Student: How does a binder cover a greasy patch of helices while also satisfying the positive charges along its rim? That is the problem posed by this STAS domain-containing protein from Betaproteobacteria.

Target: MTGAIVVDGGAQAFAPQGELTIYTVTEIRDRLLEAMAMTDKIEIDLTGVTDIDTAGLQLMLLAKRKPGKEVRFTHHSAAVLRLVDMANVGLMLGDPLVISGGGTTPTGGN

Starting minibinder: SPERAEFVIALFEILGRFGGEEALKALLPLLEPEEREVVEEFLEAMKGKSAKEALAEKKDVIRERLN

A model of the two together, with the target as the first chain:
Amino acid sequence: MTGAIVVDGGAQAFAPQGELTIYTVTEIRDRLLEAMAMTDKIEIDLTGVTDIDTAGLQLMLLAKRKPGKEVRFTHHSAAVLRLVDMANVGLMLGDPLVISGGGTTPTGGN
Amino acid sequence: SPERAEFVIALFEILGRFGGEEALKALLPLLEPEEREVVEEFLEAMKGKSAKEALAEKKDVIRERLN
């Protein structure tokens, strides 16, 4: 489920929920294009992205390439981080890796 | 710019490793017209050969057109 678009002082932000995949990429594409028509600065909060495939990765790369736009991905989920690492495109995307919530890692015991 | 060309090349490298031609076609509206032409030509060049082979043939052209 795609999150709502939020206007923030000249930046558009939204938070896709669930999948960023071939089954959702068209909807997320349309939301991104709508945001781009309104502003040059777009933030995409990845906290809720639990599943991603190659279509989602292609969307991220294309969004980052859009001339005249500043697209930031934040709060990369574990699923997104794994795919970005596997495809070796982290430097190409260039966003700082921001751990969601900034929380501590629970100690498992033993 | 060199960054522009390298992002497009990375996109094609991903296509060759993981597939996703249908997804890339659905994402064409995110491309500027010149970028869209390059991507459409690449997808055509893939007919009858691998994405890796097509990319090897097209890397220099992609850089020249988008740099």

Tutor: All structures and outcomes here come from computation, not experiment. Initially, binder Phe7, Leu11, Leu27 and Leu30 cover the area around target Leu61 and Leu62, while binder Glu32 and Glu35 pair with target Lys66 and Arg65. Each round alters the template, the best design so far.

Student: Say we swap arginine 4 to lysine, leucine 24 to valine and leucine 30 to phenylalanine. Gain, loss, or no real change in binding?

Tutor: A predicted loss. Binder Phe30 reaches further, to target Met36, Leu59 and Ala63, but position 4 leaves target Arg65 and position 24 stops grazing target Leu62. Wider contact does not guarantee improvement, and no single swap can be blamed.

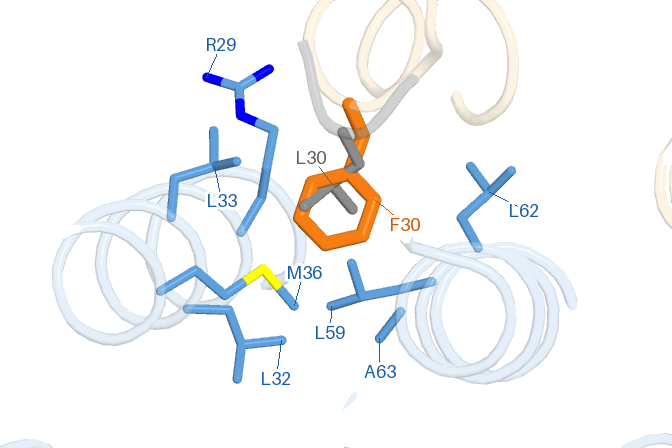
Leucine 30 to phenylalanine, old side chain gray and new orange, with target residues including Met36, Leu59 and Ala63 in blue. Dashes in these pictures mark polar contacts in a single prediction; the text follows the consensus of the predictions, so the two can differ.

Student: Which way do glycine 20 to aspartate and leucine 24 to isoleucine shift affinity?

Tutor: Downward, by prediction. Binder Asp20 hydrogen-bonds to target Thr54, and binder Ile24 makes a backbone hydrogen bond with target Gln58. However, the new carboxylate sits near target Asp53, and repulsion may outweigh those bonds.

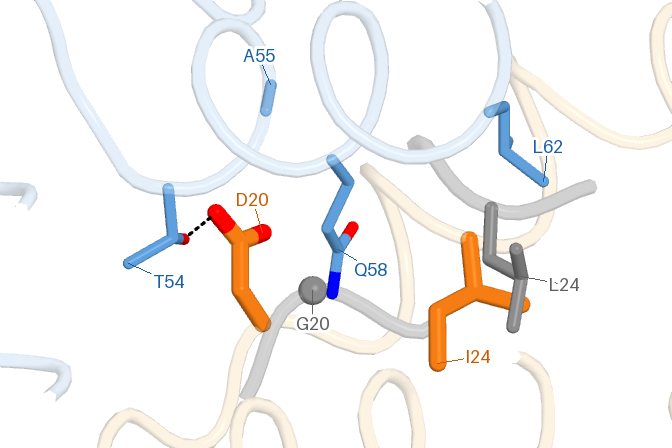
Glycine 20 to aspartate and leucine 24 to isoleucine, near target Thr54 and Gln58.

Student: Would glutamate 32 to tyrosine beat the template?

Tutor: Probably not; it is predicted to fall far short. This loop glutamate pairs with target Lys66 and touches target Pro67. With tyrosine, the binder cannot be placed reliably, perhaps because a neutral ring cannot replace the salt bridge.

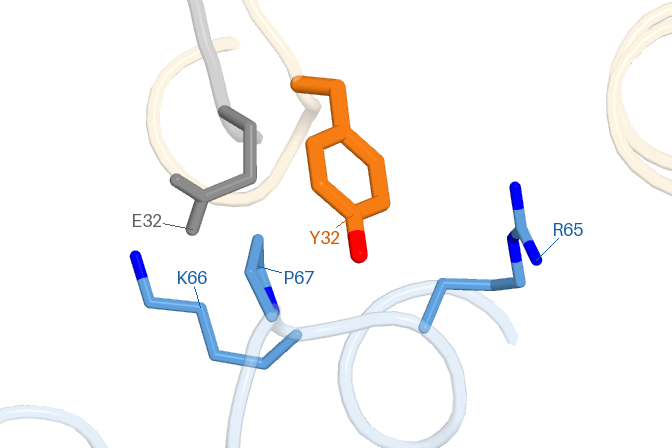
Glutamate 32 to tyrosine, beside target Arg65, Lys66 and Pro67.

Student: Do alanine 26 to leucine and leucine 30 to methionine make a stronger or weaker candidate?

Tutor: Stronger, the predictions suggest, and both enter the template. In the binder's second helix, Leu26 keeps the backbone hydrogen bond to target Arg29 and adds contact with target Thr26. Binder Met30 shifts from target Leu32, Leu33 and Lys66 toward Leu59 and Ala63. Its flexible chain may fit this hydrophobic surface better, though either swap could be responsible.

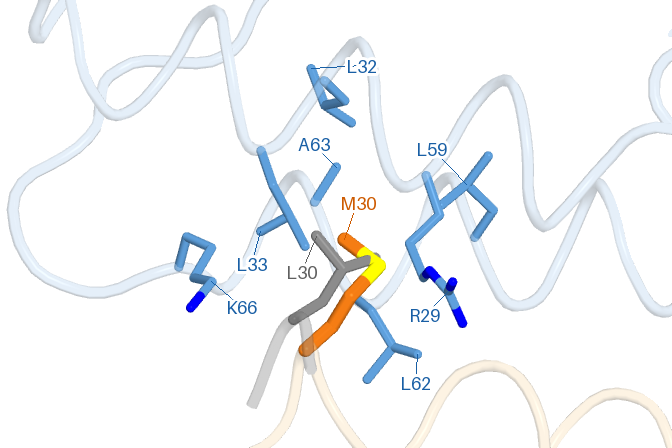
Leucine 30 to methionine, among target Arg29, Leu59, Leu62 and Ala63.

Student: Take phenylalanine 7 to aspartate, leucine 27 to tyrosine and glutamate 32 to tryptophan. Gain or loss?

Tutor: A large predicted loss, with no trustworthy arrangement of the complex. Binder Phe7 ordinarily covers target Leu61 and Leu62, while binder Leu27 nestles among target Val25, Leu59 and Leu62. Charge or extra bulk could disrupt that packing, and the loop loses its acid too.

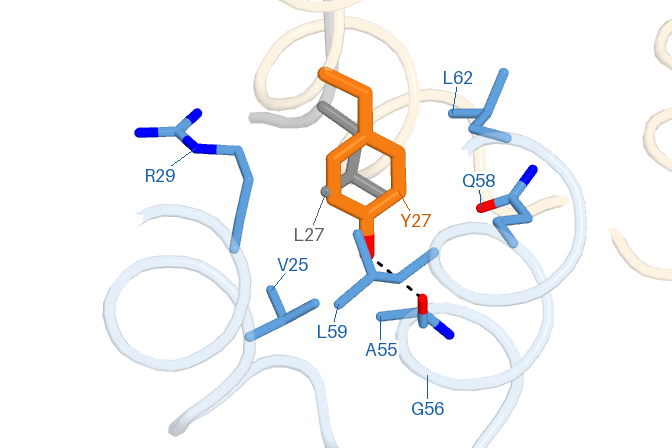
Leucine 27 to tyrosine, among target Val25, Gln58, Leu59 and Leu62.

Student: Where does alanine 23 to aspartate send affinity?

Tutor: Sharply downward, as computed. This second-helix alanine rests against target Ala55. Aspartate adds a hydrogen bond to that residue's backbone and touches target Ile22, but binder Leu27 loses target Val25. Burying a charge here probably costs more than the bond repays.

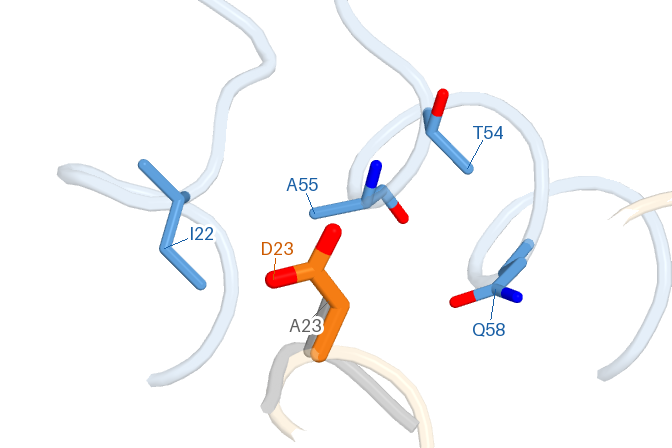
Alanine 23 to aspartate, beside target Ile22 and Ala55.

Student: Would arginine 17 to phenylalanine with glycine 19 to tyrosine outdo the template?

Tutor: It is expected to fall far short, and its placement is uncertain. Binder Arg17 hydrogen-bonds to the backbone of target Met86 and Ala87, which a phenyl ring cannot do. Tyrosine may also crowd the binder loop beside target Thr54.

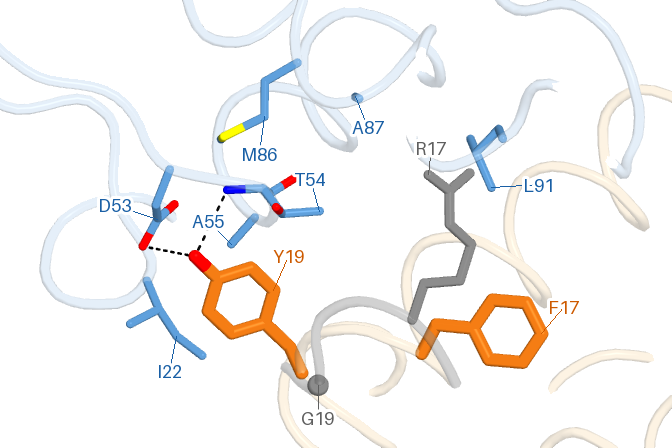
Arginine 17 to phenylalanine and glycine 19 to tyrosine, near target Thr54, Met86 and Ala87.

Student: Stronger or weaker with glutamate 22 to arginine, glutamate 34 to aspartate and lysine 49 to arginine?

Tutor: Stronger by prediction, so all are kept. None touches the target steadily, before or after, so their own contacts do not explain it. Elsewhere, binder Phe7 gains target Met92, binder Pro29 meets target Arg29, and binder Gly20 forms a backbone hydrogen bond with target Gln58.

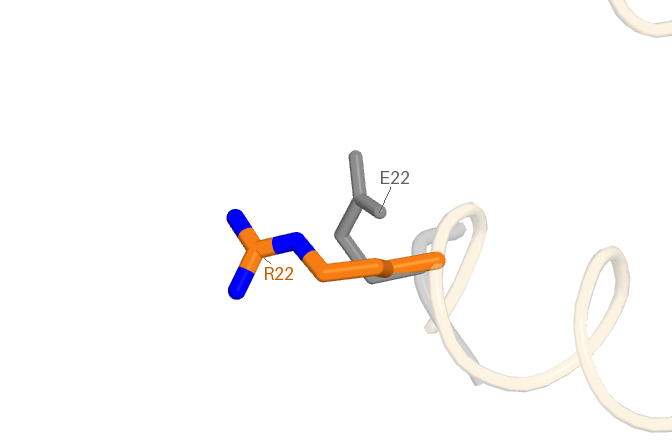
Glutamate 22 to arginine, with no target residue close enough to draw.

Student: Say we combine phenylalanine 7 to isoleucine, phenylalanine 18 to tyrosine and methionine 30 to alanine. Gain or loss?

Tutor: A large computed loss. Binder Tyr18 gains a hydrogen bond to the backbone of target Met86, but binder Ile7 loses target Leu62. Binder Ala30 touches target Leu33 while giving up Arg29, Leu59, Leu62 and Ala63. The smaller side chains plausibly leave the patch underfilled.

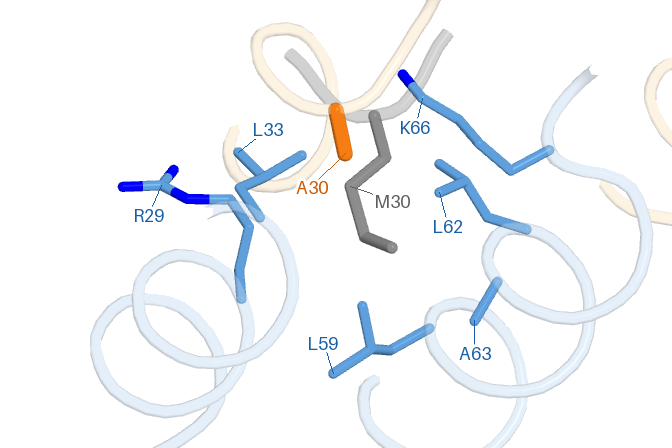
Methionine 30 to alanine, facing target Leu33, Leu59, Leu62 and Ala63.

Student: Which way does phenylalanine 7 to glutamine move affinity?

Tutor: Down, in the prediction. The first-helix ring spans target Leu61, Leu62, Arg65 and Met92, whereas glutamine retains only Arg65. A polar amide seems a poor substitute for that hydrophobic cover.

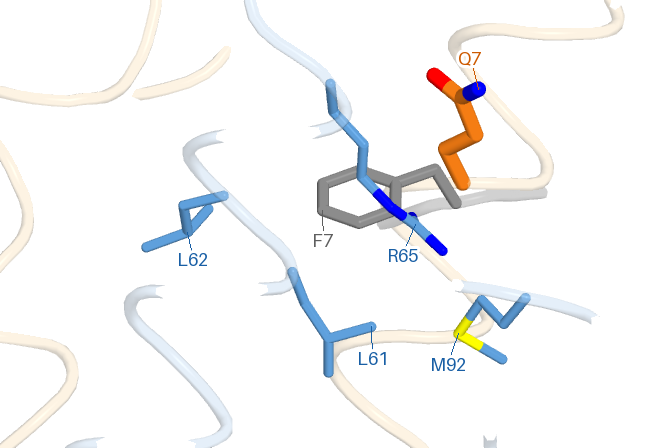
Phenylalanine 7 to glutamine, facing target Leu61, Leu62, Arg65 and Met92.

Student: Would phenylalanine 18 to tryptophan, glycine 20 to alanine and alanine 23 to isoleucine beat the template?

Tutor: Probably not; predicted binding is far weaker. Binder Trp18 adds target Thr54 and Met86, and binder Ile23 adds target Ile22 and Gln58, but position 20 loses its backbone hydrogen bond to target Gln58. Added bulk may distort this close-fitting turn.

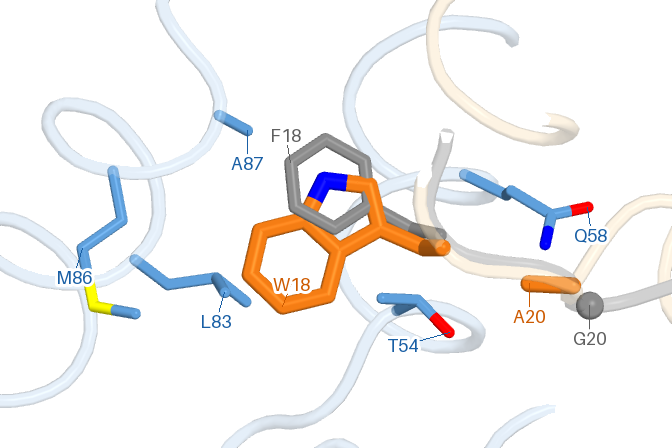
Phenylalanine 18 to tryptophan and glycine 20 to alanine, near target Thr54, Gln58 and Met86.

Student: Stronger or weaker with glycine 19 to histidine and glutamate 32 to tryptophan?

Tutor: Much weaker, as modelled, with no dependable complex to inspect. The swaps remove the acid that pairs with target Lys66 and enlarge a residue that skims target Thr54 and Gln58. Either could hurt.

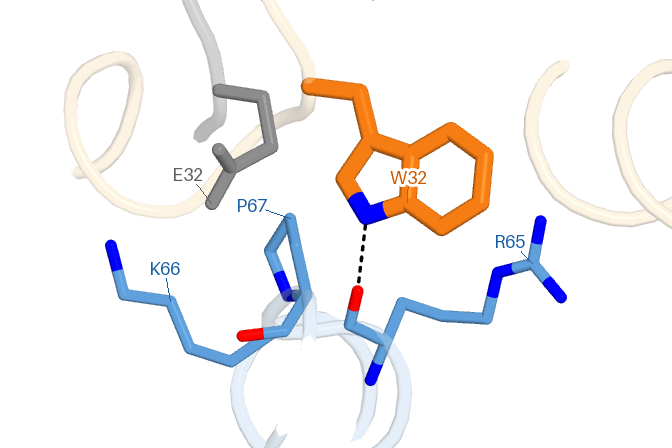
Glutamate 32 to tryptophan, beside target Arg65, Lys66 and Pro67.

Student: Gain or loss from alanine 10 to arginine, glutamate 21 to alanine and leucine 31 to phenylalanine?

Tutor: A predicted gain, and all join the template. Binder Arg10 keeps target Met92 and hydrogen-bonds to the backbone of target Ala87 and Asn88. Binder Phe31 stays against target Leu62, binder Ala21 remains off the interface, and binder Glu35 regains its salt bridge with target Arg65. Arginine suits exposed carbonyls, but its contribution is not isolated.

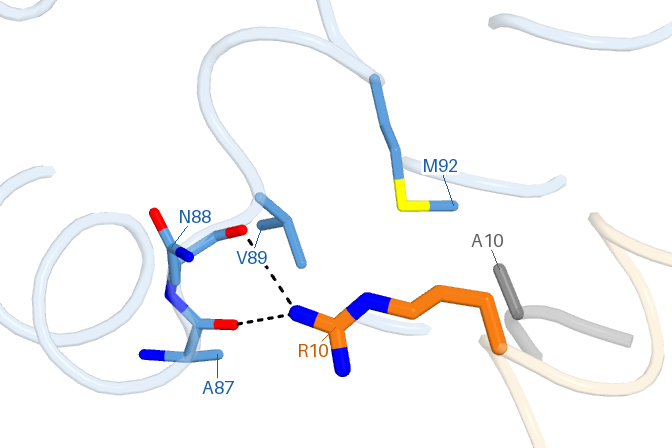
Alanine 10 to arginine, near target Ala87, Asn88 and Met92.

Student: Predict the direction for leucine 15 to glutamine, glutamate 32 to tryptophan and glutamate 35 to tryptophan.

Tutor: Affinity is expected to drop steeply. Both salt bridges, to target Lys66 and Arg65, disappear, and a hydrogen bond from binder Trp32 to the latter's backbone apparently cannot compensate. Binder Trp35 finds no lasting contact, while position 15 still just brushes target Gln58.

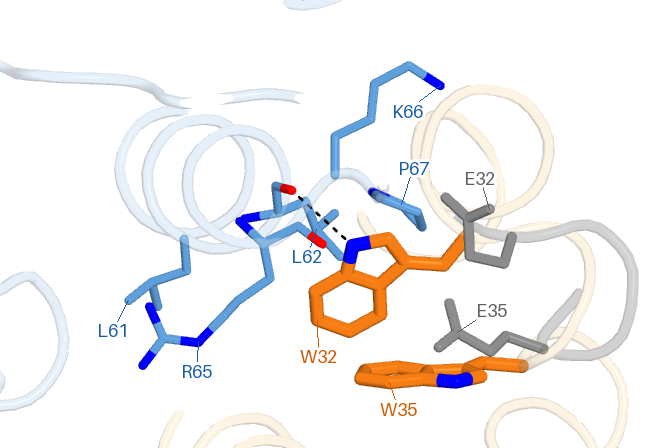
Glutamates 32 and 35 to tryptophan, near target Arg65, Lys66 and Pro67.

Student: Would phenylalanine 18 to tyrosine, alanine 23 to tryptophan and glutamate 32 to tryptophan surpass the template?

Tutor: They are predicted to fall far short. Binder Tyr18 again bonds to the backbone of target Met86, but binder Trp23 trades target Ala55 for Ile22, and the salt bridge to target Lys66 goes. Binder Leu11 also loses target Leu61 and Leu62, suggesting that bulk unseats the helices.

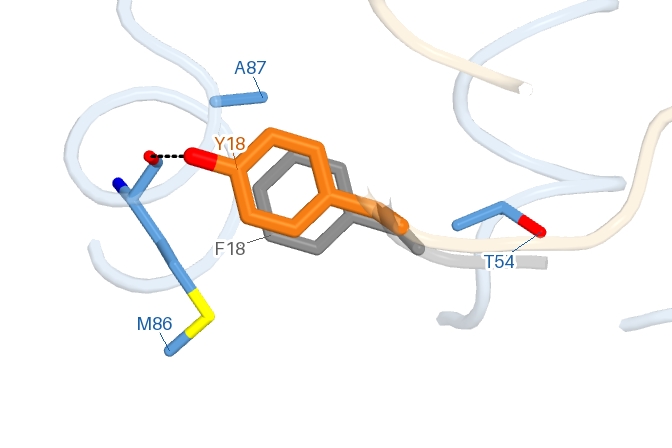
Phenylalanine 18 to tyrosine, beside target Thr54, Met86 and Ala87.

Student: Is leucine 15 to valine a stronger or weaker candidate?

Tutor: Stronger, by computation, and it becomes the template. Either residue only grazes target Gln58. Binder Leu27 regains target Arg29 while binder Leu11 loses target Leu61, so the contacts offer no clear explanation.

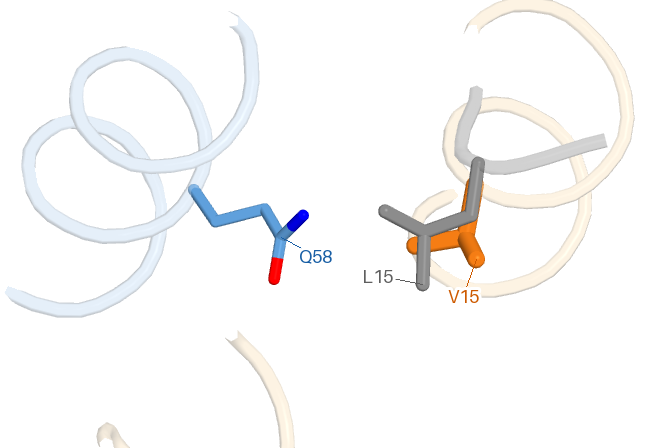
Leucine 15 to valine, near target Gln58.

Student: Say we make phenylalanine 31 to tyrosine and glutamate 32 to aspartate. Gain, loss, or no real change?

Tutor: No real change is predicted, so the template stays. The ring still meets target Leu62, and the shorter acid keeps target Pro67 while pairing with Arg65 instead of Lys66. Charge may matter more here than the exact partner.

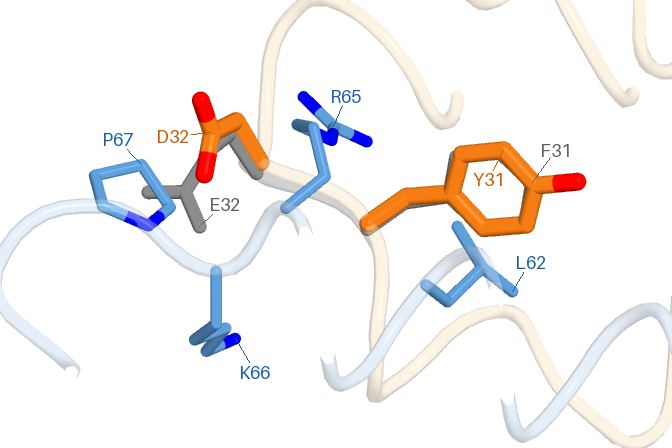
Phenylalanine 31 to tyrosine and glutamate 32 to aspartate, near target Leu62, Arg65 and Lys66.

Student: Which design is best overall?

Tutor: The template that took up valine 15, predicted to bind far better than the start: SPERAEFVIRLFEIVGRFGGARALKLLLPMFEPDEREVVEEFLEAMKGRSAKEALAEKKDVIRERLN

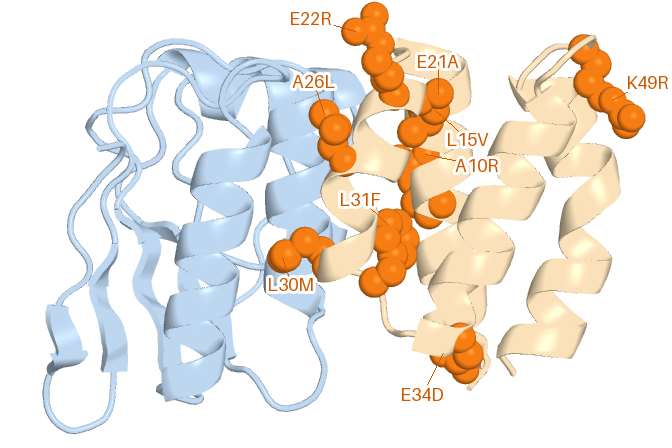
The final complex, target pale blue and binder pale orange, with side chains changed from the start as orange spheres.

Student: So what does this target want from a binder?

Tutor: The predictions favor hydrophobic cover around target Leu59, Leu61 and Leu62, supplied by an aromatic ring at binder position 7 along with binder Leu11, Leu27, Met30 and Phe31, with Leu26 extending the patch. At the rim, they favor acids at binder positions 32 and 35, facing target Lys66 and Arg65. The best design also offers its Arg10 to the target backbone at Ala87 and Asn88, and has valine rather than leucine at 15.

They favor keeping binder Gly19, Gly20 and Ala23 small, although much of that evidence comes from combined swaps. They disfavor acids at 20 or 23, polar residues at 7, and aromatic rings in place of the rim acids, even when new hydrogen bonds appear.